# Editing a nanobody against a Trichoderma SSCRP

The target is an SSCRP protein from Trichoderma, or possibly one domain of it: MVAFLNTKLAALSVLGLISSASAGIQLNAYTDGGCSNYAGQFNQPSNGVLTNWAVSGSNSANIANCDGYTWCDCYWWTGPNASGNMGYTAYGSNNCASAWGSGWKSVSCTYGYNGRRGKRVTAGTYEANL

The starting binder is a 124-residue nanobody: QVQLQESGGGLVQPGGSLRLSCAASGFTLGDAAMSWVRQAPGEGREWVSDIARGIDLAFYADSVKGRFTIARDNVKNTLYLLMDSLKSDDTAVYYCARRSPRSTQPATWGYDHWGQGTQVTVSS

Co-folded model of the target and the binder:
Amino acid sequence: MVAFLNTKLAALSVLGLISSASAGIQLNAYTDGGCSNYAGQFNQPSNGVLTNWAVSGSNSANIANCDGYTWCDCYWWTGPNASGNMGYTAYGSNNCASAWGSGWKSVSCTYGYNGRRGKRVTAGTYEANL
Amino acid sequence: QVQLQESGGGLVQPGGSLRLSCAASGFTLGDAAMSWVRQAPGEGREWVSDIARGIDLAFYADSVKGRFTIARDNVKNTLYLLMDSLKSDDTAVYYCARRSPRSTQPATWGYDHWGQGTQVTVSS
């Protein structure tokens, strides 16, 4: 007689679902000029790298997820390859850049854990000077 | 206690060069994105150049690309604008400004601190 049960281990840890790992910070685009009406997103995978980017009908953009870094900054341009008019956002405050009529067409973001150390960061990695 | 103090402006002939300096105190320059912004008489403020926070990456307005260079000296805690091939259209008061990573009130152009400005005059 004896029971045992084992049910448990549900080693549930197995479970789940494995979401894809984040590949960097998340940027959102919006149809209004104040970052309210979501229109699309882009994950910026490389620190400091200029990326051409566009979402049809967009008039504003921001940093939606800083991926656990202590700071994230983005420079936005209304033309490709950092051309045209420039906008700037920082995660937290000042986190909406408006480009009425043209939208944003390129972006370059930097991010890290301790900006006071100021180390150069290679593409695809965060600063290791924490 | 954050302070920004520009210097190095003056009168120069077309085609000449100047180096502007912006001495920063109360924070480490490498911890903030920094800008040069200029204002000509009777005009609005015009963005000139930025240097990014945490990485040595610089951007320029189309009107100054190839002629101006922004640089940061973390030992002296000083921001520079090296201006070459100056034209009369470059005549303005030049300000250095710190971009706000967090605003305690609506910051103009996303800046929380400005220097007092230095006058650059380009004329023959």
């Amino acid at each position: 007689m004896v029971a045992f049960l084992n049910t448990k281990l549900a080693a549930l840890s197995v479970l789940g679902l494995i979401s894809s790992a984040s590949a960097g910070i998340q940027l959102n685009a919006y149809t209004d000029g104040g970052c309210s009406n979501y229109a699309g997103q882009f994950n910026q995978p490389s620190n400091g790298v200029l990326t051409n980017w566009a979402v049809s009908g967009s008039n504003s953009a921001n940093i939606a997820n800083c991926d656990g870094y202590t700071w994230c900054d983005c420079y936005w341009w209304t033309g490709p390859n950092a051309s045209g008019n420039m906008g700037y956002t920082a995660y937290g405050s000042n986190n909406c850049a408006s480009a009425w009529g043209s939208g944003w067409k390129s972006v370059s973001c930097t991010y890290g854990y301790n900006g006071r150390r100021g180390k150069r960061v290679t593409a695809g990695t965060y600063e290791a000077n924490l | 206690q954050v302070q920004l103090q520009e210097s190095g402006g003056g009168l120069v002939q077309p085609g000449g060069s100047l180096r502007l300096s912006c001495a920063a105190s109360g924070f480490t320059l490498g911890d903030a994105a920094m800008s040069w912004v200029r204002q000509a008489p009777g005009e609005g403020r015009e963005w000139v150049s930025d240097i990014a926070r945490g990485i040595d990456l610089a951007f320029y307005a189309d009107s100054v690309k190839g002629r101006f260079t922004i640089a940061r000296d973390n030992v002296k805690n000083t921001l520079y604008l090296l201006m070459d091939s100056l034209k009369s259209d470059d005549t303005a008061v030049y300000y250095c400004a710190r971009r706000s990573p967090r605003s305690t009130q609506p910051a103009t152009w996303g800046y929380d601190h400005w220097g007092q400005g230095t006058q650059v005059t380009v004329s023959s």

The site comprises target strands rich in aromatic residues, plus neighboring loops. Binder A33 and R99 rest against target Y88, binder W47 against M86, and binder F59 against Y75 and W77. Binder D50 hydrogen-bonds to target Y75, and binder R53 forms a salt bridge with target D73.

Numbering is sequential along each chain and follows no antibody scheme. All structures and effects on binding are computed, not measured. Each mutant is built from the best binder so far, called the parent.

## G54K, L57V, P101S and G110Y

In CDR2, G54 grazes target W71 and L57 rests on target G48. In CDR3, P101 brushes target A90 and S93, while G110 has no steady partner.

The predicted interface is far less stable, so the parent stays. No reliable pose emerges to explain why.

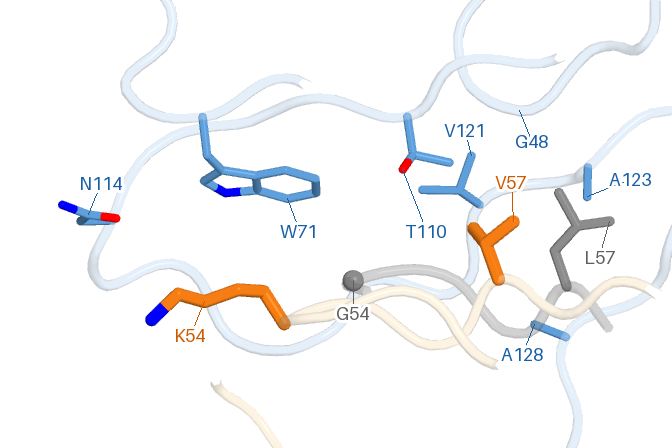
L57V and G54K near target G48, W71 and T110, with old side chains gray, new ones orange and target residues blue. Here and below, any dashes link polar atoms that lie close in one sampled model; some don't hold up in repeat predictions, and the text doesn't count them.

## R53W, G54Q, L57Q and R99M

Alongside G54 and L57, this mutant replaces R53, which meets target W71 and D73, and CDR3's R99, which meets target Y88.

The computed consequence is a large loss of binding, and the edits are dropped. The pose is uncertain, but tryptophan cannot keep the salt bridge, which may contribute.

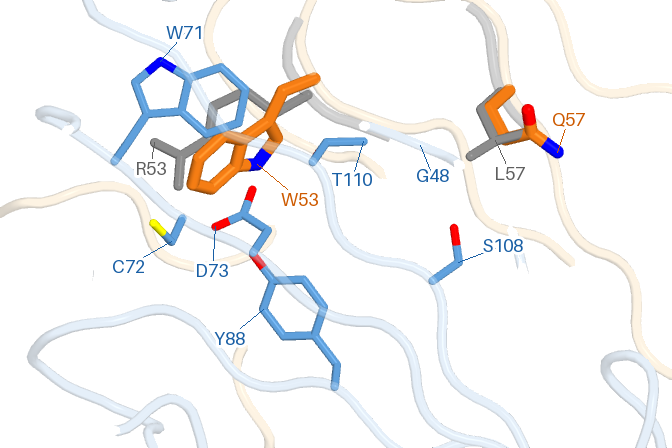
R53W and L57Q, overlaid on the parent's pose, near target G48, W71 and D73.

## A33M, D50I, R53Y and S100T

A33 in CDR1 contacts target Y88, which S100 in CDR3 only skims. D50 and R53 supply the polar links to target Y75 and D73.

The modelled interaction is far weaker than the parent's, and the parent stands. The mutant cannot be placed reliably, though removing both charged partners is a plausible cause.

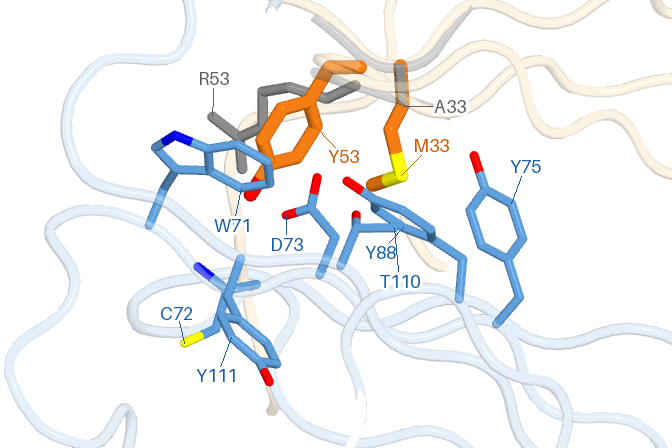
R53Y and A33M, overlaid on the parent's pose, near target D73, Y75 and Y88.

## R53D, F59N, P101L and G110S

R53, P101 and G110 change together with F59, the CDR2 ring against target Y75 and W77.

Predicted affinity falls sharply, and the mutant is discarded. No dependable pose results. D53 might repel target D73, but any of the edits could contribute.

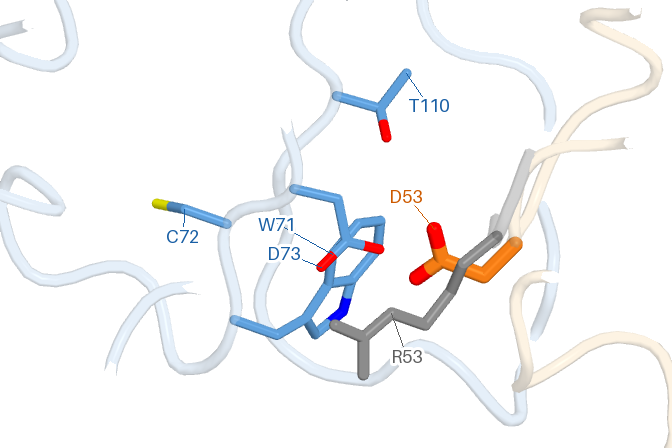
R53D, overlaid on the parent's pose, near target W71 and D73.

## I55T and T104S

I55 in CDR2 leans on target T110, while T104 in CDR3 has no consistent contact.

The pair is predicted to boost binding, and this mutant becomes the parent. T55 only brushes target T110 and R117, and S104 remains unengaged. The binder shifts, however, bringing F59 against target S108 and letting K65 hydrogen-bond to the target's A82 backbone. The benefit may be indirect, and neither edit can be credited alone.

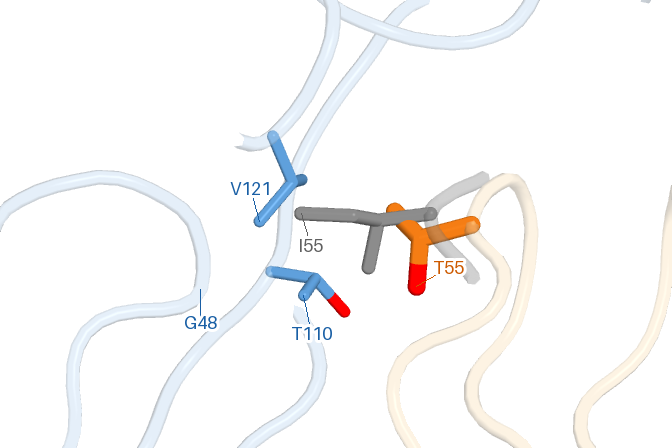
I55T near target G48, T110 and V121.

## G30N

G30 in CDR1 lightly touches target R117.

The mutant is expected to bind about equally well, so the parent stays. N30 finds no steady partner, and binder K65 loses its hydrogen bond, suggesting that this bond matters little.

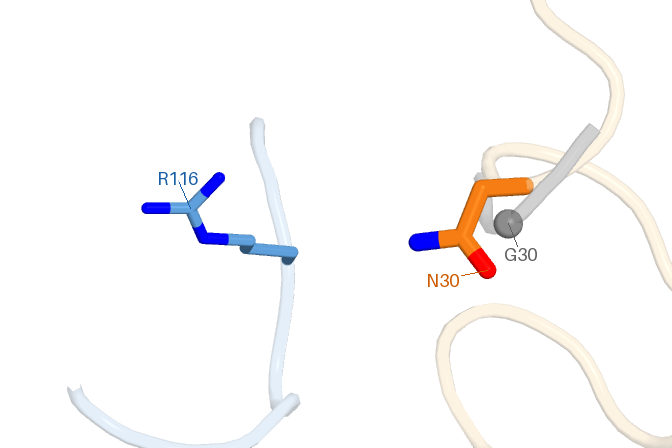
G30N near target R116.

## G54Q, L57H, R99F and G110V

L57 and R99 rest on target G48 and Y88, while G54 and G110 graze target R117 and N94.

The modelled interface is much less stable, and the edits are dropped. There is no trustworthy pose to interpret, although replacing glycines can strain loops.

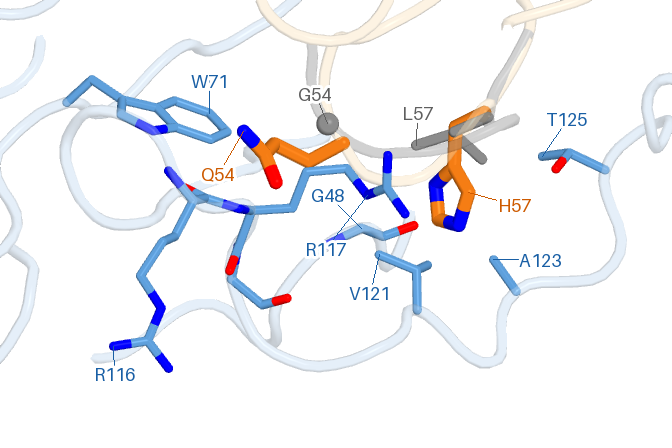
L57H and G54Q, overlaid on the parent's pose, near target G48, W71 and R117.

## L57E and R102W

L57 covers target G48, and R102 in CDR3 skims target S93.

The computed result is a loss of binding, leaving the parent in place. E57 hydrogen-bonds to target S108, while W102 merely brushes target S93 and N94. The new bond may not repay stripping water from a carboxylate, but the tryptophan could also be responsible.

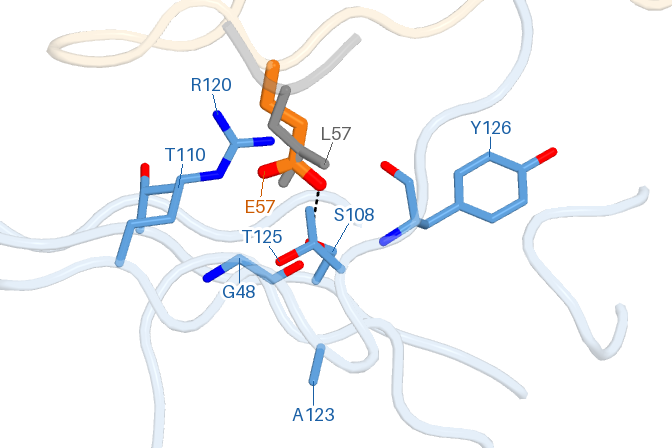
L57E near target G48, S108 and T110.

## G30I and F59I

G30 sits beside target R117, and F59 lies against target Y75, W77 and S108.

The predicted interaction roughly matches that of the parent, which is kept. I30 makes no lasting contact. I59 retains target Y75 and W77 and adds A128, so hydrophobic bulk may matter more here than aromaticity.

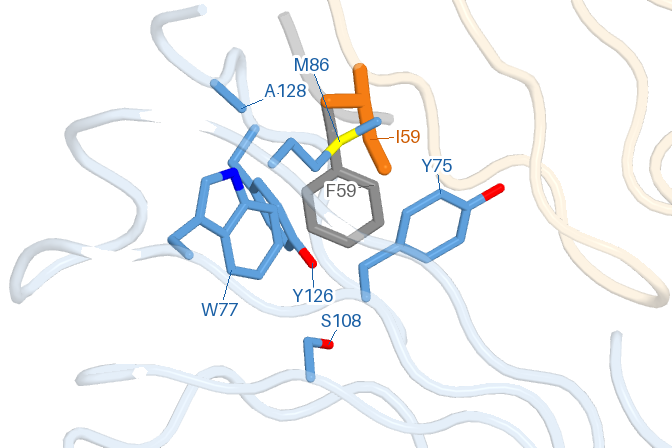
F59I near target Y75, W77 and A128.

## Q105G

Q105 in CDR3 has no steady contact with the target.

Predicted affinity rises, and Q105G is carried forward. G105 makes a backbone-to-backbone hydrogen bond with target Y88. Binder S104 now engages target T89 and the N94 backbone, and binder P106 reaches target W100. Removing the side chain probably lets the loop settle against the target strand.

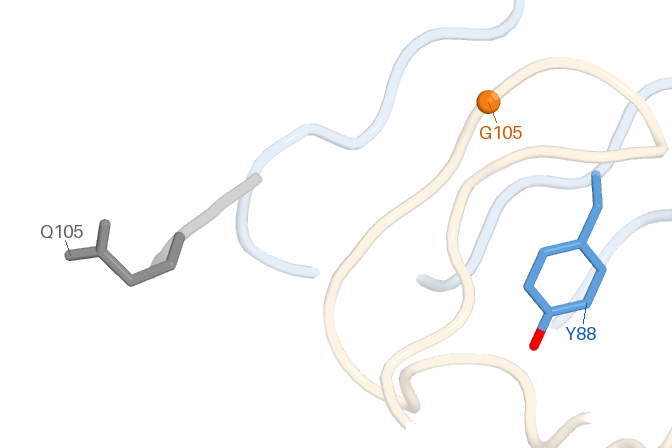
Q105G near target Y88, with the old binder overlaid on the new pose.

## G54T

G54 in CDR2 now grazes target G115 and R117.

The edit is predicted to compromise binding and is dropped. T54 gains contact with target W71, but the pose shifts and binder P106 leaves target W100. A branched residue may distort a turn that suits glycine.

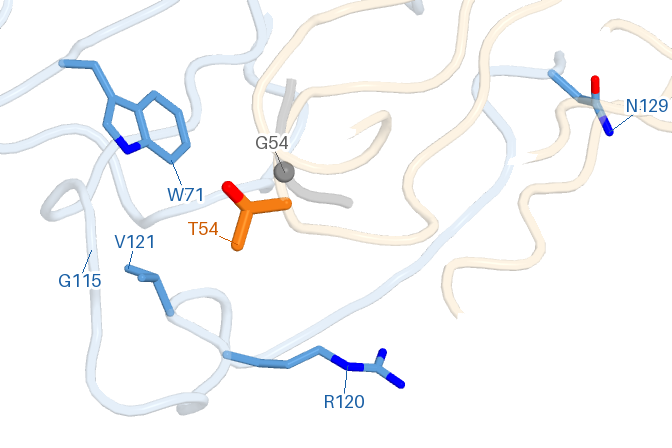
G54T near target W71 and G115.

## G105I

G105 holds the backbone hydrogen bond to target Y88.

This mutant is expected to bind worse, so glycine stays. I105 contacts target N85, A99 and W104, but the Y88 bond disappears, along with contacts from binder S104 and P106. Like glutamine, isoleucine seems to keep the backbones apart.

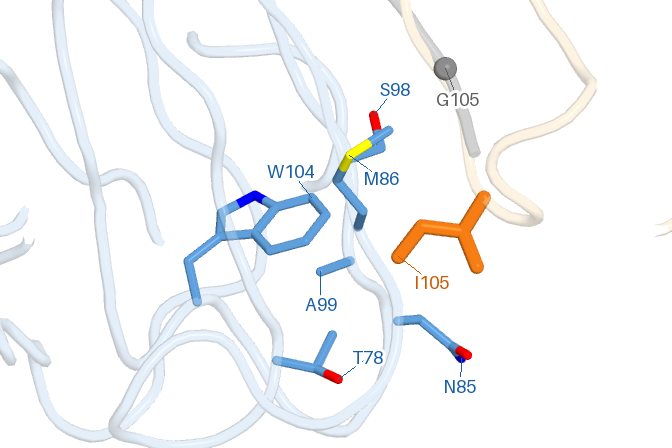
G105I near target N85, A99 and W104, with the old binder overlaid on the new pose.

## S103D

S103 in CDR3 loosely contacts target Y88 through A90, S93 and N94.

The predicted interface is less stable, and the parent stands. D103 contacts target S93 and hydrogen-bonds to it through its backbone, but binder S104 and G105 lose their hydrogen bonds. The larger, charged residue probably displaces the loop.

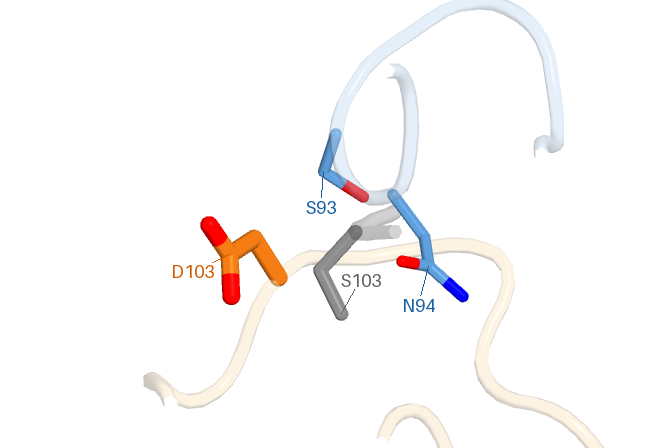
S103D near target S93 and N94.

## T55R, R102T, S103G and P106T

T55 rests on target R117 and P106 on target W100. R102 and S103 only skim the target around A90 and S93.

The computed gain in binding is large, making this mutant the parent. R55 lies against target N47 and T110, and T102 against target Y91 and G92. G103 hydrogen-bonds backbone to backbone with target A90 and S93, while T106 just brushes target M86 and G87. Binder R53 adds a backbone bond to target T110, though binder S104 releases target T89 and N94. Closer backbone pairing plausibly helps, but this mutant cannot separate the edits.

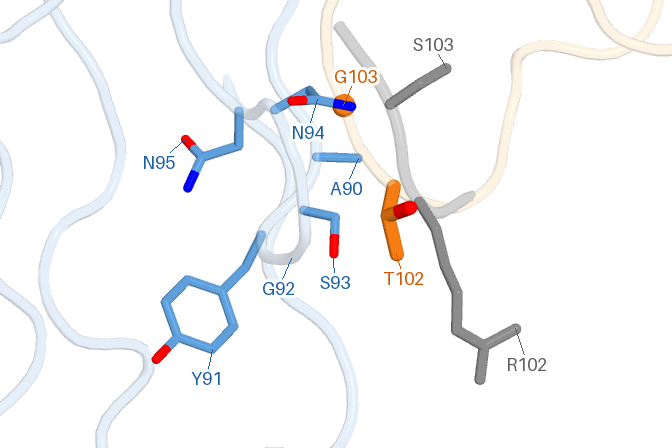
S103G and R102T near target A90, Y91, G92 and S93.

## R55I

R55 spans target N47 and T110, and this edit restores the starting isoleucine.

The modelled interaction is weaker than the parent's, so arginine stays. I55 keeps target T110 but misses N47, suggesting that arginine's reach is useful.

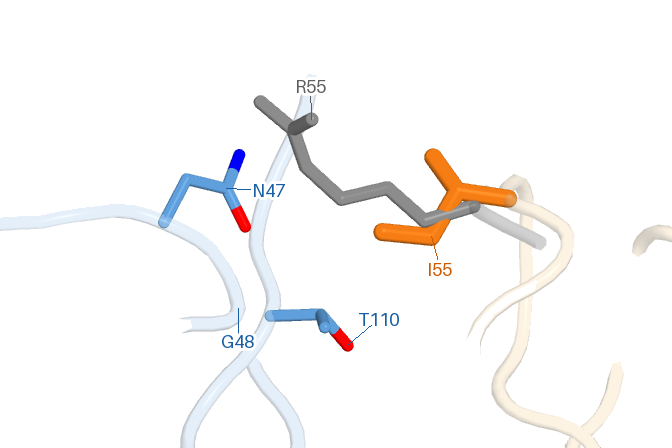
R55I near target N47, G48 and T110.

## D31E and G103N

D31 in CDR1 grazes target G115 and R116, while G103 pairs with target A90 and S93.

Predicted affinity drops steeply, and both edits are discarded. E31 remains peripheral. N103 keeps a bond to target S93 but not A90. Binder T102 loses target Y91 and G92, and binder S104 loses its bond to target C96. Crowding at position 103 is the likelier cause, although D31E is not excluded.

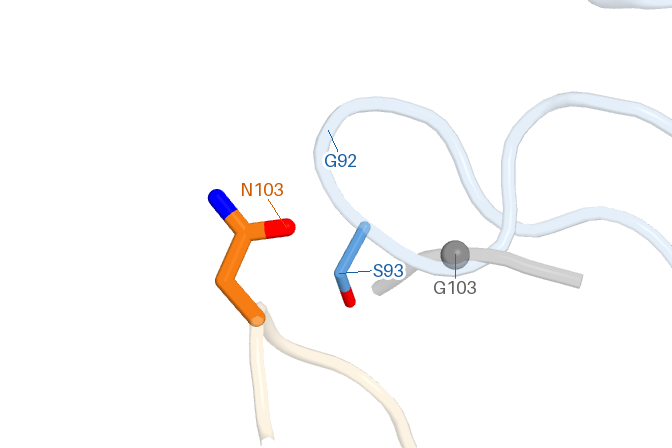
G103N near target G92 and S93, with the old binder overlaid on the new pose.

## R55I and T102R

R55 contacts target N47 and T110, and T102 sits against target Y91 and G92.

The mutant is expected to bind far worse, and the parent remains. I55 again misses target N47, R102 only skims target S93, and binder G103 loses its backbone pairing. Since R55I alone costs less, T102R appears to add harm, perhaps by unseating the loop.

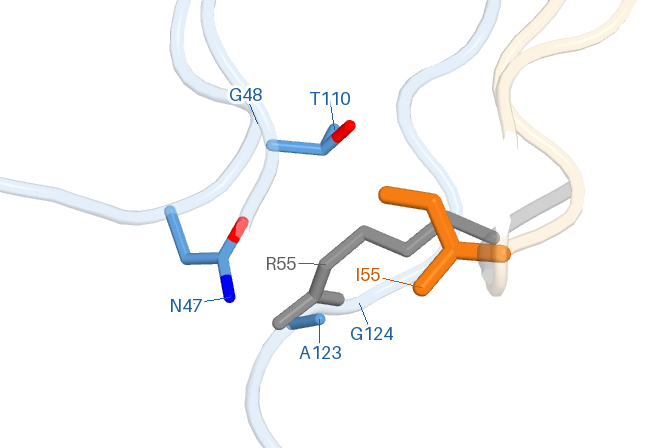
R55I near target N47, T110 and A123.

## The final design

The best design carries I55R, R102T, S103G, T104S, Q105G and P106T, and is predicted to bind far better than the start: QVQLQESGGGLVQPGGSLRLSCAASGFTLGDAAMSWVRQAPGEGREWVSDIARGRDLAFYADSVKGRFTIARDNVKNTLYLLMDSLKSDDTAVYYCARRSPTGSGTATWGYDHWGQGTQVTVSS

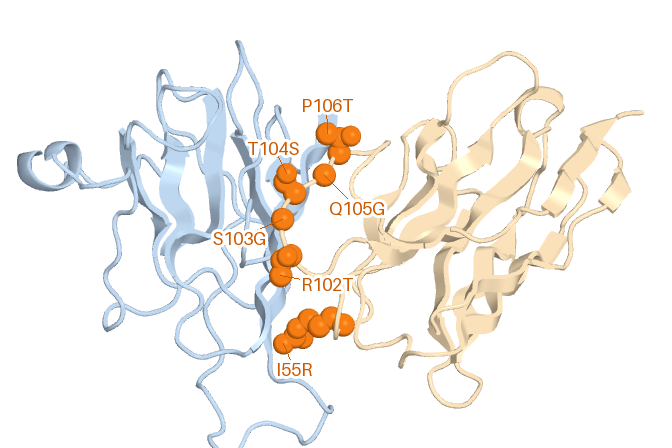
The final complex, with the target pale blue, the binder pale orange and side chains that differ from the start as orange spheres.

## What this target wants

The predictions favor a CDR3 whose backbone lies close against target Y88, A90 and S93. That calls for glycine at binder positions 103 and 105, with compact T102 against target Y91 and G92. Between the glycines, S104 hydrogen-bonds to the target's C96 backbone.

In CDR2, they favor glycine at 54 and a long arginine at 55, while 59 appears to accept either phenylalanine or isoleucine. The best design also keeps binder D50 and R53 paired with target Y75 and D73, L57 on target G48, W47 on target W77 and M86, and A33 and R99 on target Y88, although none of these is tested alone.

The predictions argue against larger side chains at binder positions 54, 102, 103 and 105, especially where a new side-chain contact costs a backbone hydrogen bond.